# A nanobody against a beta-lactamase hydrolase-like protein

Our target was a beta-lactamase hydrolase-like protein from Alphaproteobacteria, possibly just one domain of it. The site was a helical face and its neighbouring loops. Every structure and binding outcome here was computed, not measured.

The target sequence: MQDIKHITPDFAVSPQIAPVQLAELKAAGFTTVICNRPDHEDAGQPSFAEIKAAAQASGLEALHIPVTPGQTTKYDVVAFDTAVTTAQGKVLAYCRTGARAQSLFAAIRG

The starting nanobody, numbered sequentially rather than by an antibody scheme: DVQLVESGGGLVQPGGSLRLSCAASESTLRGYMVAWYRQGPGEQRELVAVIFVDGDTIYADSVKGRFTISRDNAKNMVYLLMSNLRPEDTAVYYCNRGYRSPWGQGTQVTVSS

In silico complex, binder last:
């Protein structure tokens, strides 16, 4: 799994993932994937629906918390905090580059 | 990591009020976003309210206008004031200060006539 940045033992960020990667994520011990990317941000971007279907097929939970770059709200921070705080295991959060996901994680840590 | 201790729960009639308290034993709550969650029988924990470091608050729709989260940094406490309680508010209530903090035992709130 290229370009995964492990922030803590139980939380990692990455750039956009492909549906075929969800089985590898499950095998690597992830239980939850969070998409921080609005649909249709780039041409050829897998939709969240495609990622969710692949996640479900692999036994992963998939959550959509889309954030437009530079427009993070406190509601987005709360949704992200709830997702990572209540997750049953290891979490991967992704966006275009991983930067939005990492910023959201920093916001919930104070 | 730091386990938070919830207290203040009890049996109350519909329309009543309770104030829950959240304390940390060996660390400060100052500097942390703190949230209250609740868990009813056979249900998953759900978010109730959040207080940010800057004092801003966010509430679940089901409790808006009835519950108030607050913090007292001098006493190292976070509170949840619950007013106009309903039977559907019956749950174990937990506070948590973020990612991977251990859950406490919670405090039971029972709303019943």
């Amino acid at each position: 799994m290229q370009d995964i940045k492990h922030i803590t033992p139980d939380f990692a960020v990455s750039p956009q993932i492909a549906p075929v990667q969800l089985a590898e994520l499950k095998a690597a011990g992830f239980t939850t994937v969070i998409c921080n990317r609005p649909d249709h941000e780039d041409a050829g971007q897998p939709s969240f629906a495609e990622i969710k279907a692949a996640a479900q097929a692999s036994g992963l939970e998939a959550l959509h918390i889309p954030v437009t770059p530079g427009q993070t709200t406190k509601y987005d921070v709360v949704a992200f905090d709830t997702a990572v705080t209540t997750a049953q295991g290891k979490v991967l959060a992704y966006c275009r580059t991983g930067a939005r996901a990492q910023s959201l994680f920093a916001a919930i840590r104070g | 990591d730091v386990q938070l201790v919830e207290s203040g729960g009890g049996l109350v009639q519909p329309g009543g009020s309770l104030r829950l308290s959240c304390a940390a034993s060996e660390s400060t709550l100052r500097g942390y976003m703190v949230a209250w969650y609740r868990q009813g029988p056979g249900e998953q924990r759900e978010l109730v309210a959040v207080i940010f470091v800057d004092g801003d608050t966010i509430y679940a729709d089901s409790v808006k206008g009835r519950f108030t989260i607050s913090r007292d940094n001098a006493k190292n406490m976070v509170y949840l004031l619950m007013s106009n309680l309903r039977p559907e508010d019956t749950a174990v209530y937990y506070c948590n200060r973020g990612y991977r903090s251990p859950w406490g035992q919670g405090t039971q709130v029972t709303v019943s006539s």

At the outset, the binder's CDR2 sat over target K74, Y75 and V78, and CDR1 reached target D81. CDR3 lay near target D10 and V84, while the framework covered target T85 and T86. We compared each variant of the binder with the working design, meaning the best one so far.

## CDR2 and the target helix

We began with F52Y/D56E. Binder F52 packed on target K74 and V78, and D56 formed a salt bridge with that lysine. The model's output was severely impaired binding. No reliable pose emerged, so we could not tell whether the added hydroxyl or the longer acid was responsible.

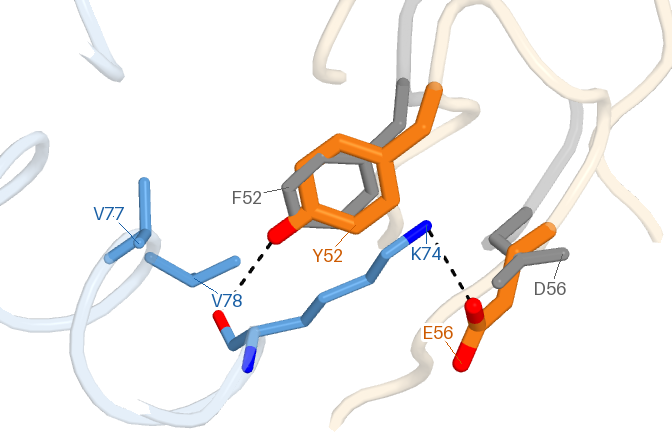
F52Y/D56E beside target K74, V77 and V78, with old side chains gray, new ones orange and target residues blue. Only one of the repeated predictions is pictured each time, with dashes for its possible hydrogen bonds; only those that persist from model to model count as bonds in the text.

Next came D54W/D56Y, replacing two aspartates that both paired with target K74. With these swapped in, the binder was predicted to be much weaker. The model could not place it confidently; plausibly, bulky aromatics were poor substitutes for negative charge beside a lysine.

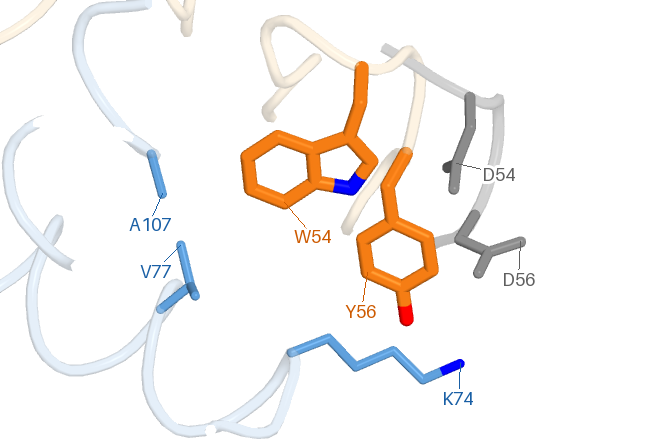
D54W/D56Y near target K74, V77 and A107.

## CDR1, CDR3 and the region around target D81

In M33K/V53T, the methionine had packed on target V77, D81 and I108, while the valine had no steady contact. Predicted recognition was better, and this became the working design. Binder K33 formed a salt bridge with target D81, T53 stayed uninvolved, and D56 lost its packing on target K74. The new charge pair was the likely benefit, though it was not tested alone.

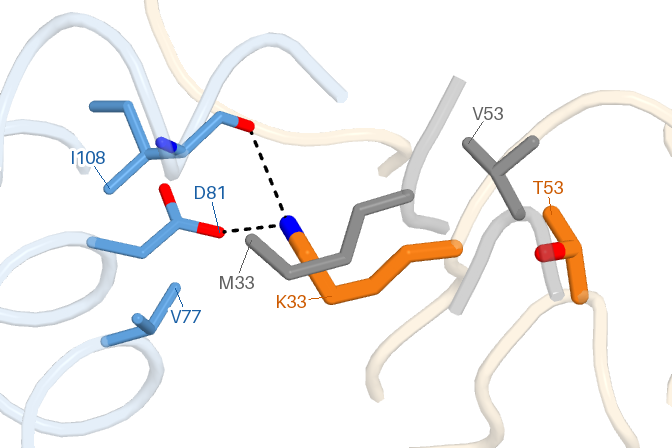
M33K/V53T with target V77, D81 and I108.

F52W/G98L enlarged the ring on target K74 and V78, along with a glycine that grazed target D81 and T85. The model reported greatly impaired binding. W52 added contacts with target V77 and G110, and L98 reached target R109, but binder Y99 lost its backbone hydrogen bond to target T85. The extra bulk may have displaced CDR3.

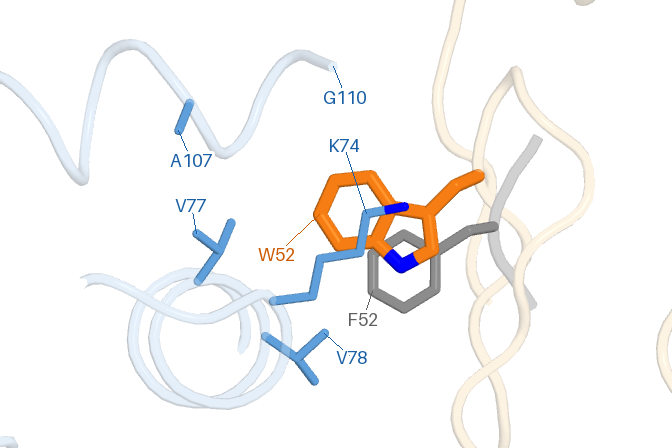
F52W among target K74, V77, V78 and G110.

G98R/Y99F changed that glycine and the adjacent tyrosine, which hydrogen-bonded to target T8 and T85 and packed on V84 and F105. This pair gave a much weaker binder in the prediction. F99 kept the packing without the hydrogen bonds, and R98 came close to target R109. Both the lost bonds and the repulsion between arginines could have contributed.

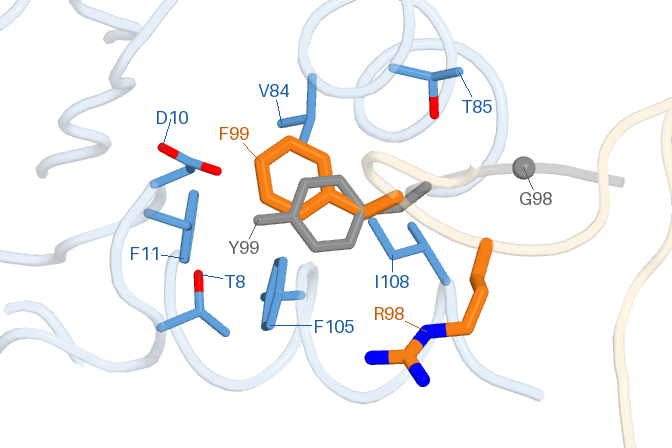
G98R/Y99F with target T8, D10, V84, T85 and F105.

K33Q/I58V altered the lysine paired with target D81 and an isoleucine resting on target K74, Y75 and V78. Computed recognition was poorer. Q33 offered D81 only a hydrogen bond, and V58 no longer reached K74, suggesting that a charge pair and some packing had both been missed.

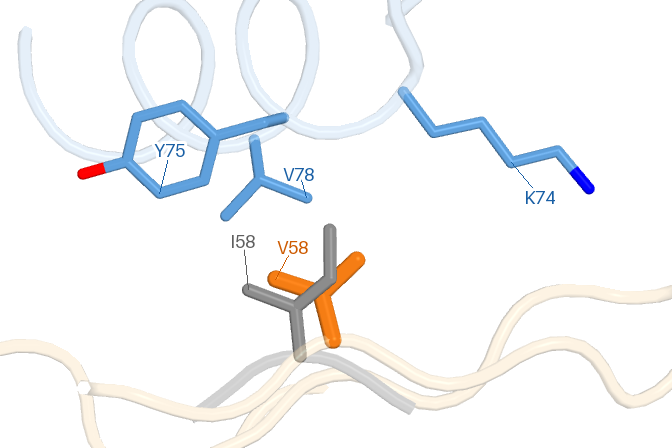
I58V beside target K74, Y75 and V78.

R30S/Y99N replaced an arginine without steady contacts and the tyrosine lying on target V84 and F105. The model returned improved binding, and we carried both mutations forward. N99 made backbone hydrogen bonds with target D81 and T85 and packed on F105 and I108. Binder R100 gained a salt bridge to target D10 and a hydrogen bond to the V84 backbone. Perhaps the smaller residue let CDR3 settle, although R30S may also have helped.

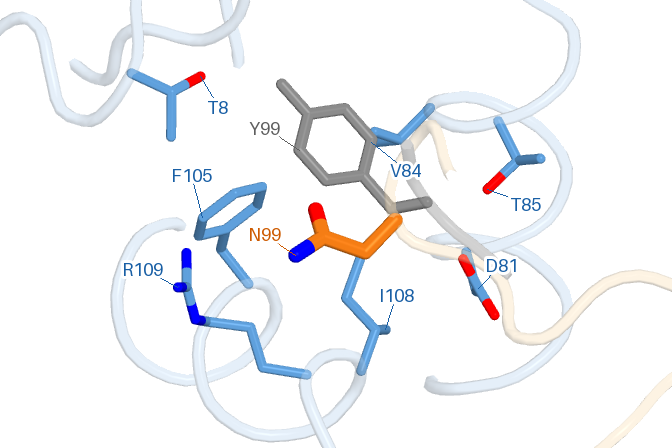
Y99N among target D81, V84, T85, F105 and I108.

In Y32K/G98A, both original residues made only glancing contacts, Y32 with target R109 and G110, and G98 with target D81 and T85. The substitutions left a far weaker predicted binder, with no dependable pose. CDR3 may have needed glycine's small size or flexibility, or the lysine may have been repelled by R109.

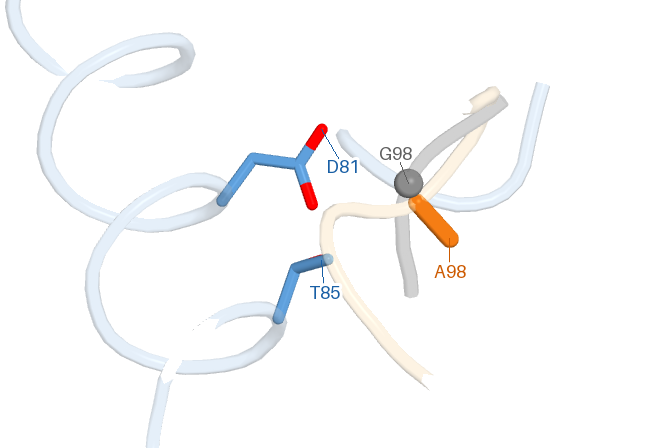
G98A near target D81 and T85, with the variant laid onto the earlier pose.

## CDR2 near target K74

F52Q/D56Y replaced the ring on target K74 and V78 and the acid paired with K74. Predicted recognition was much poorer. The pose was uncertain, but giving up both aromatic packing and a salt bridge was a reasonable explanation.

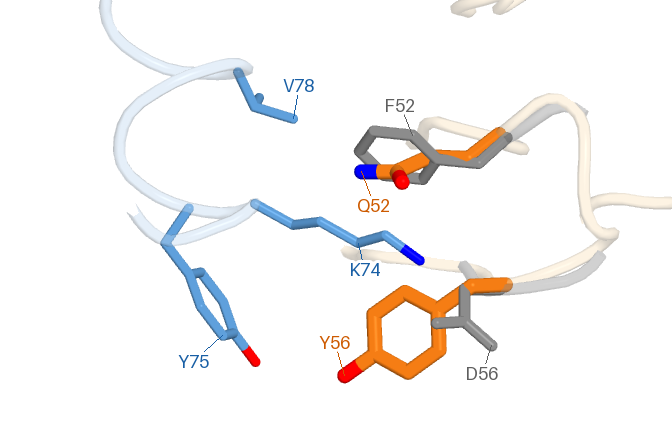
F52Q/D56Y near target K74, Y75 and V78, with the variant laid onto the earlier pose.

F52Y/D56T changed those same two contacts with the target helix. Binding, as modelled, was strongly impaired. Y52 packed on target V78 and G110, T56 found no steady partner, and binder N99 lost its backbone hydrogen bonds. Every variant lacking D56 had now fared badly, hinting that the aspartate mattered, although it never changed alone.

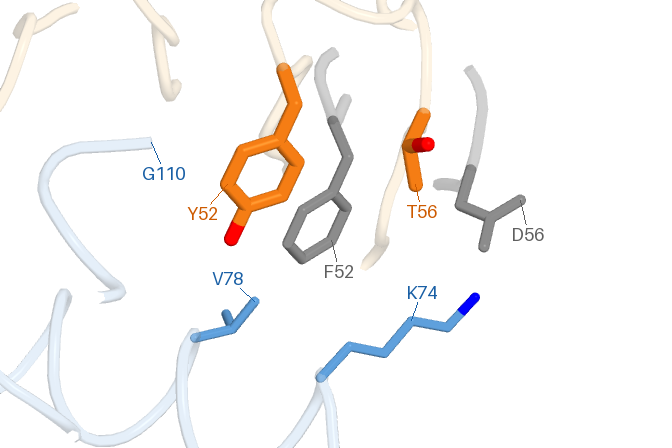
F52Y/D56T with target K74, V78 and G110.

## CDR3 and the target's loops

Y32N/R100I changed the tyrosine skimming target R109 and G110, and the arginine that paired with target D10 and hydrogen-bonded to the backbone of V84 and G89. The resulting binder was predicted to be weaker. N32 only brushed R109, while I100 packed on it and made none of the arginine's polar contacts, probably the main cost.

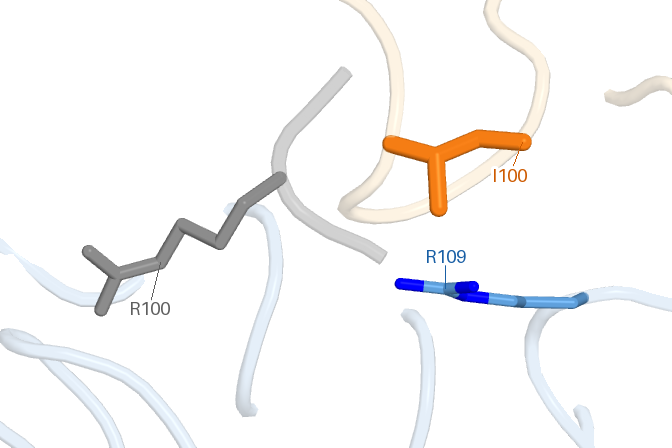
R100I beside target R109, with the old binder laid onto the new pose.

G31Y/R100P replaced a glycine with no steady contact and that same arginine at target D10. Recognition was far poorer in the model. Y31 grazed target R109, P100 packed on it, and binder N99 lost its hold on target D81 and I108. Proline could not replace the salt bridge and may also have distorted the loop.

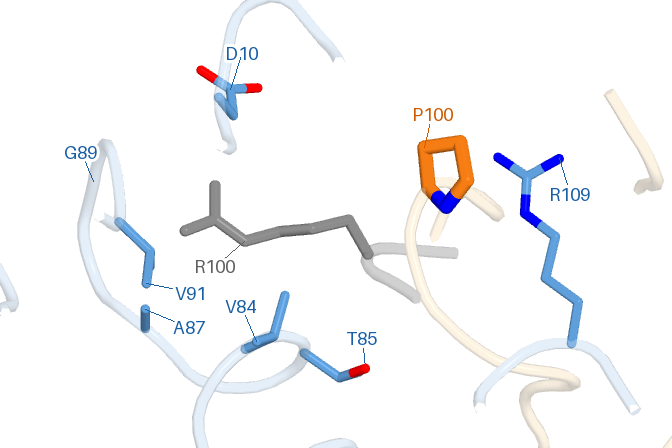
R100P with target D10, V84, G89 and R109.

## CDR1 and CDR2 around target V78 and R109

Y32M/I58T altered the tyrosine at the edge of target R109 and the isoleucine on target K74, Y75 and V78. The calculation showed impaired binding. M32 made no steady contact and T58 scarcely reached Y75, although binder D56 gained a hydrogen bond there. As with valine earlier, a smaller side chain seemed to cover this hydrophobic patch less well.

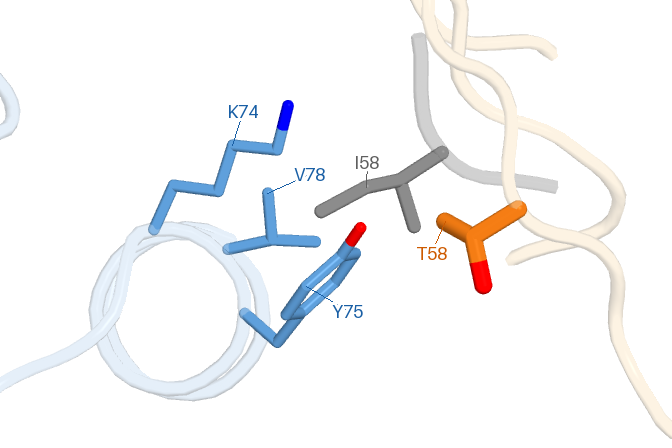
I58T beside target K74, Y75 and V78.

G31Y/F52Y put tyrosines in place of the contact-free glycine and the phenylalanine on target K74 and V78. Together they made a much stronger predicted binder, our new working design. Y31 had no steady contact, but Y52 now packed on target R109, and binder D54 traded target K74 for R109. Binder K33 gained hydrogen bonds to the backbone of target R109 and G110.

An aromatic ring and an acid both suit arginine, so this regrouping probably helped. Each mutation had appeared earlier in poorer variants, but always alongside a change at binder D56 or R100. Neither could take the credit alone.

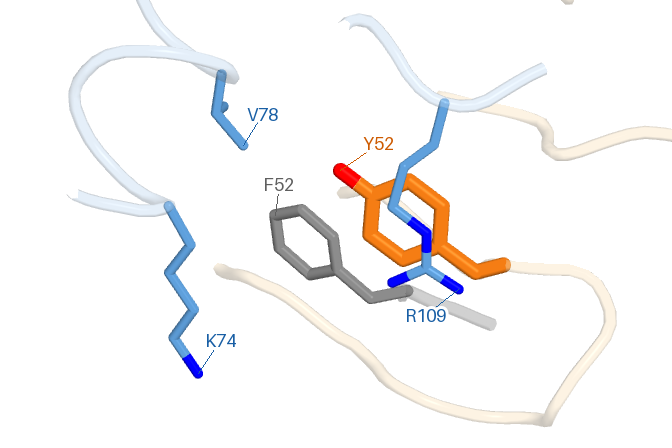
F52Y with target K74, V78 and R109.

T53Y/G98S enlarged two residues that only just met the target, at G110 and T85 respectively. Computed recognition was much poorer, and no convincing pose was found. Crowding was possible at either position, and every replacement of binder G98 had now accompanied a large predicted loss.

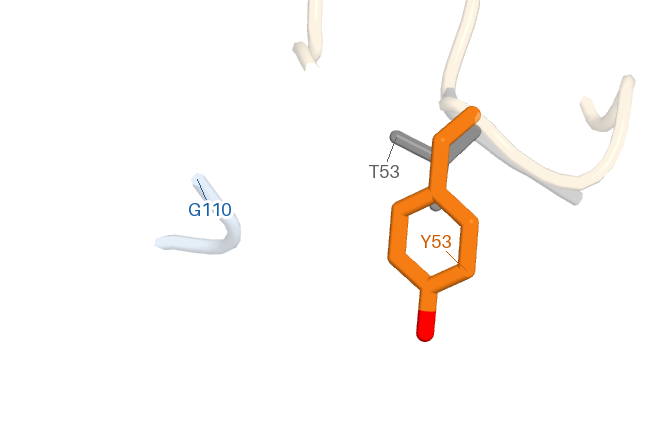
T53Y near target G110, with the variant laid onto the earlier pose.

## The charged contacts and their neighbours

K33R/R100G changed the lysine linking target D81, R109 and G110, and the arginine on target D10. The model indicated impaired binding. R33 kept the D81 salt bridge and hydrogen-bonded to target T85, but lost the bonds to R109 and G110. G100 made no steady contact, so the missing D10 pair was again a likely cause.

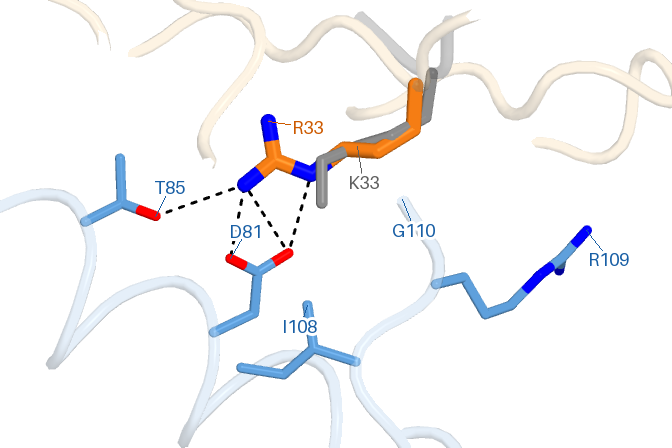
K33R among target D81, T85, R109 and G110.

D54E/R100K preserved both charges, at the acid paired with target R109 and the base paired with target D10. With both swaps, the binder was expected to be far weaker, and its pose was unresolved. Charge alone was apparently insufficient: glutamate reaches farther than aspartate, and lysine lacks arginine's broad hydrogen-bonding group.

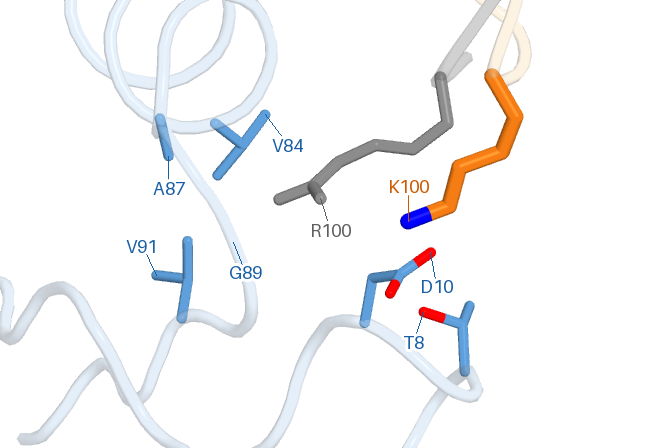
R100K near target D10, V84 and G89, with the variant laid onto the earlier pose.

Y32H/Y52E replaced two tyrosines, one brushing target G110 and the other packed on target R109. Predicted recognition was far poorer. The binder adopted a different pose, with neither new residue in steady contact. An acid might seem a natural partner for R109, but the ring's flat surface may have mattered more.

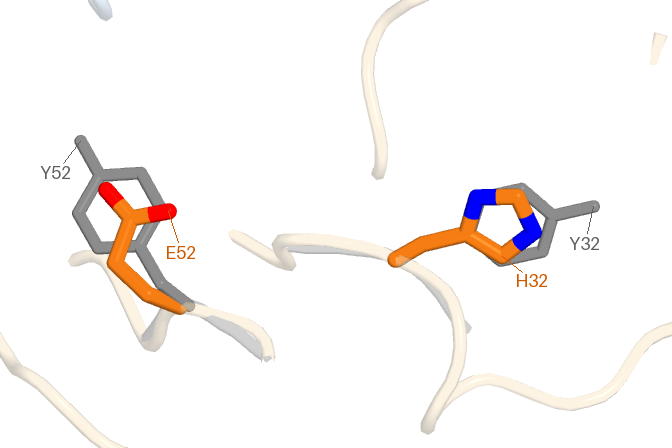
Y32H/Y52E with the old binder laid onto the new pose, and no target residue near enough to draw.

Y52P/D54G removed both the ring and an acid from around target R109. The modelled result was severely impaired binding. The pose shifted, neither replacement held a contact, and binder K33 lost its grip on target R109 and G110. New framework contacts with target T82 and L63 apparently did not compensate.

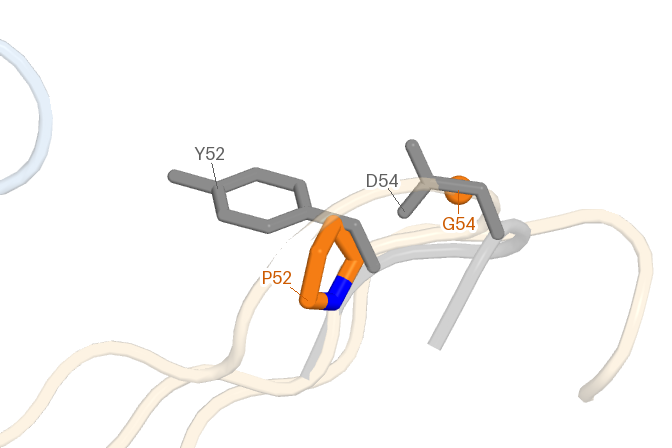
Y52P/D54G with the old binder laid onto the new pose, and no target residue near enough to draw.

## What the target wants

The best design overall carried R30S/G31Y/M33K/F52Y/V53T/Y99N. It was predicted to bind far better than the starting nanobody, with a confidently modelled interface.

Its sequence: DVQLVESGGGLVQPGGSLRLSCAASESTLSYYKVAWYRQGPGEQRELVAVIYTDGDTIYADSVKGRFTISRDNAKNMVYLLMSNLRPEDTAVYYCNRGNRSPWGQGTQVTVSS

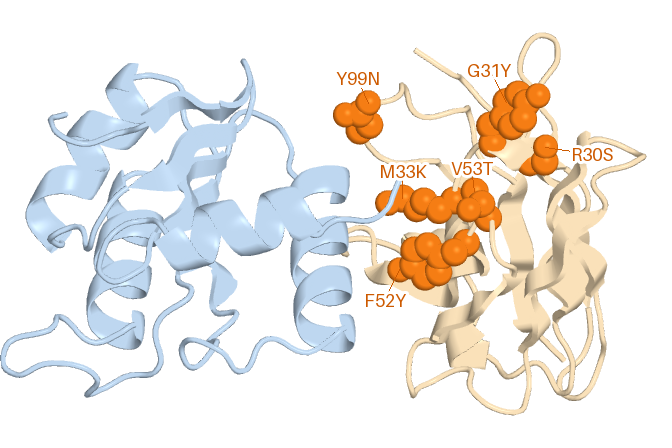
The final complex, with the target pale blue, the binder pale orange and side chains that differ from the start as orange spheres.

The predictions favored a binder that engaged three charged target residues. Target D81 suited a lysine at binder position 33, which also bonded to the backbone of target R109 and G110. Target D10 suited an arginine at 100, which also reached the backbone of target V84 and G89. Target R109 suited a tyrosine at 52 together with aspartates at 54 and 56.

Around these, the models favored isoleucine at 58 over target Y75 and V78, while framework residues Y37, R45, L47 and W103 covered target T82, T85 and T86. In CDR3, they favored glycine at 98 and, more tentatively, asparagine at 99.

The predictions argued against enlarging binder G98, shrinking I58, losing the ring at 52, or replacing D54, D56 or R100, even with a like charge. Variants that changed binder Y32 also fared worse, for reasons its light contacts did not explain. Because mutations always came in pairs, each of these preferences remained an inference about what this surface wants.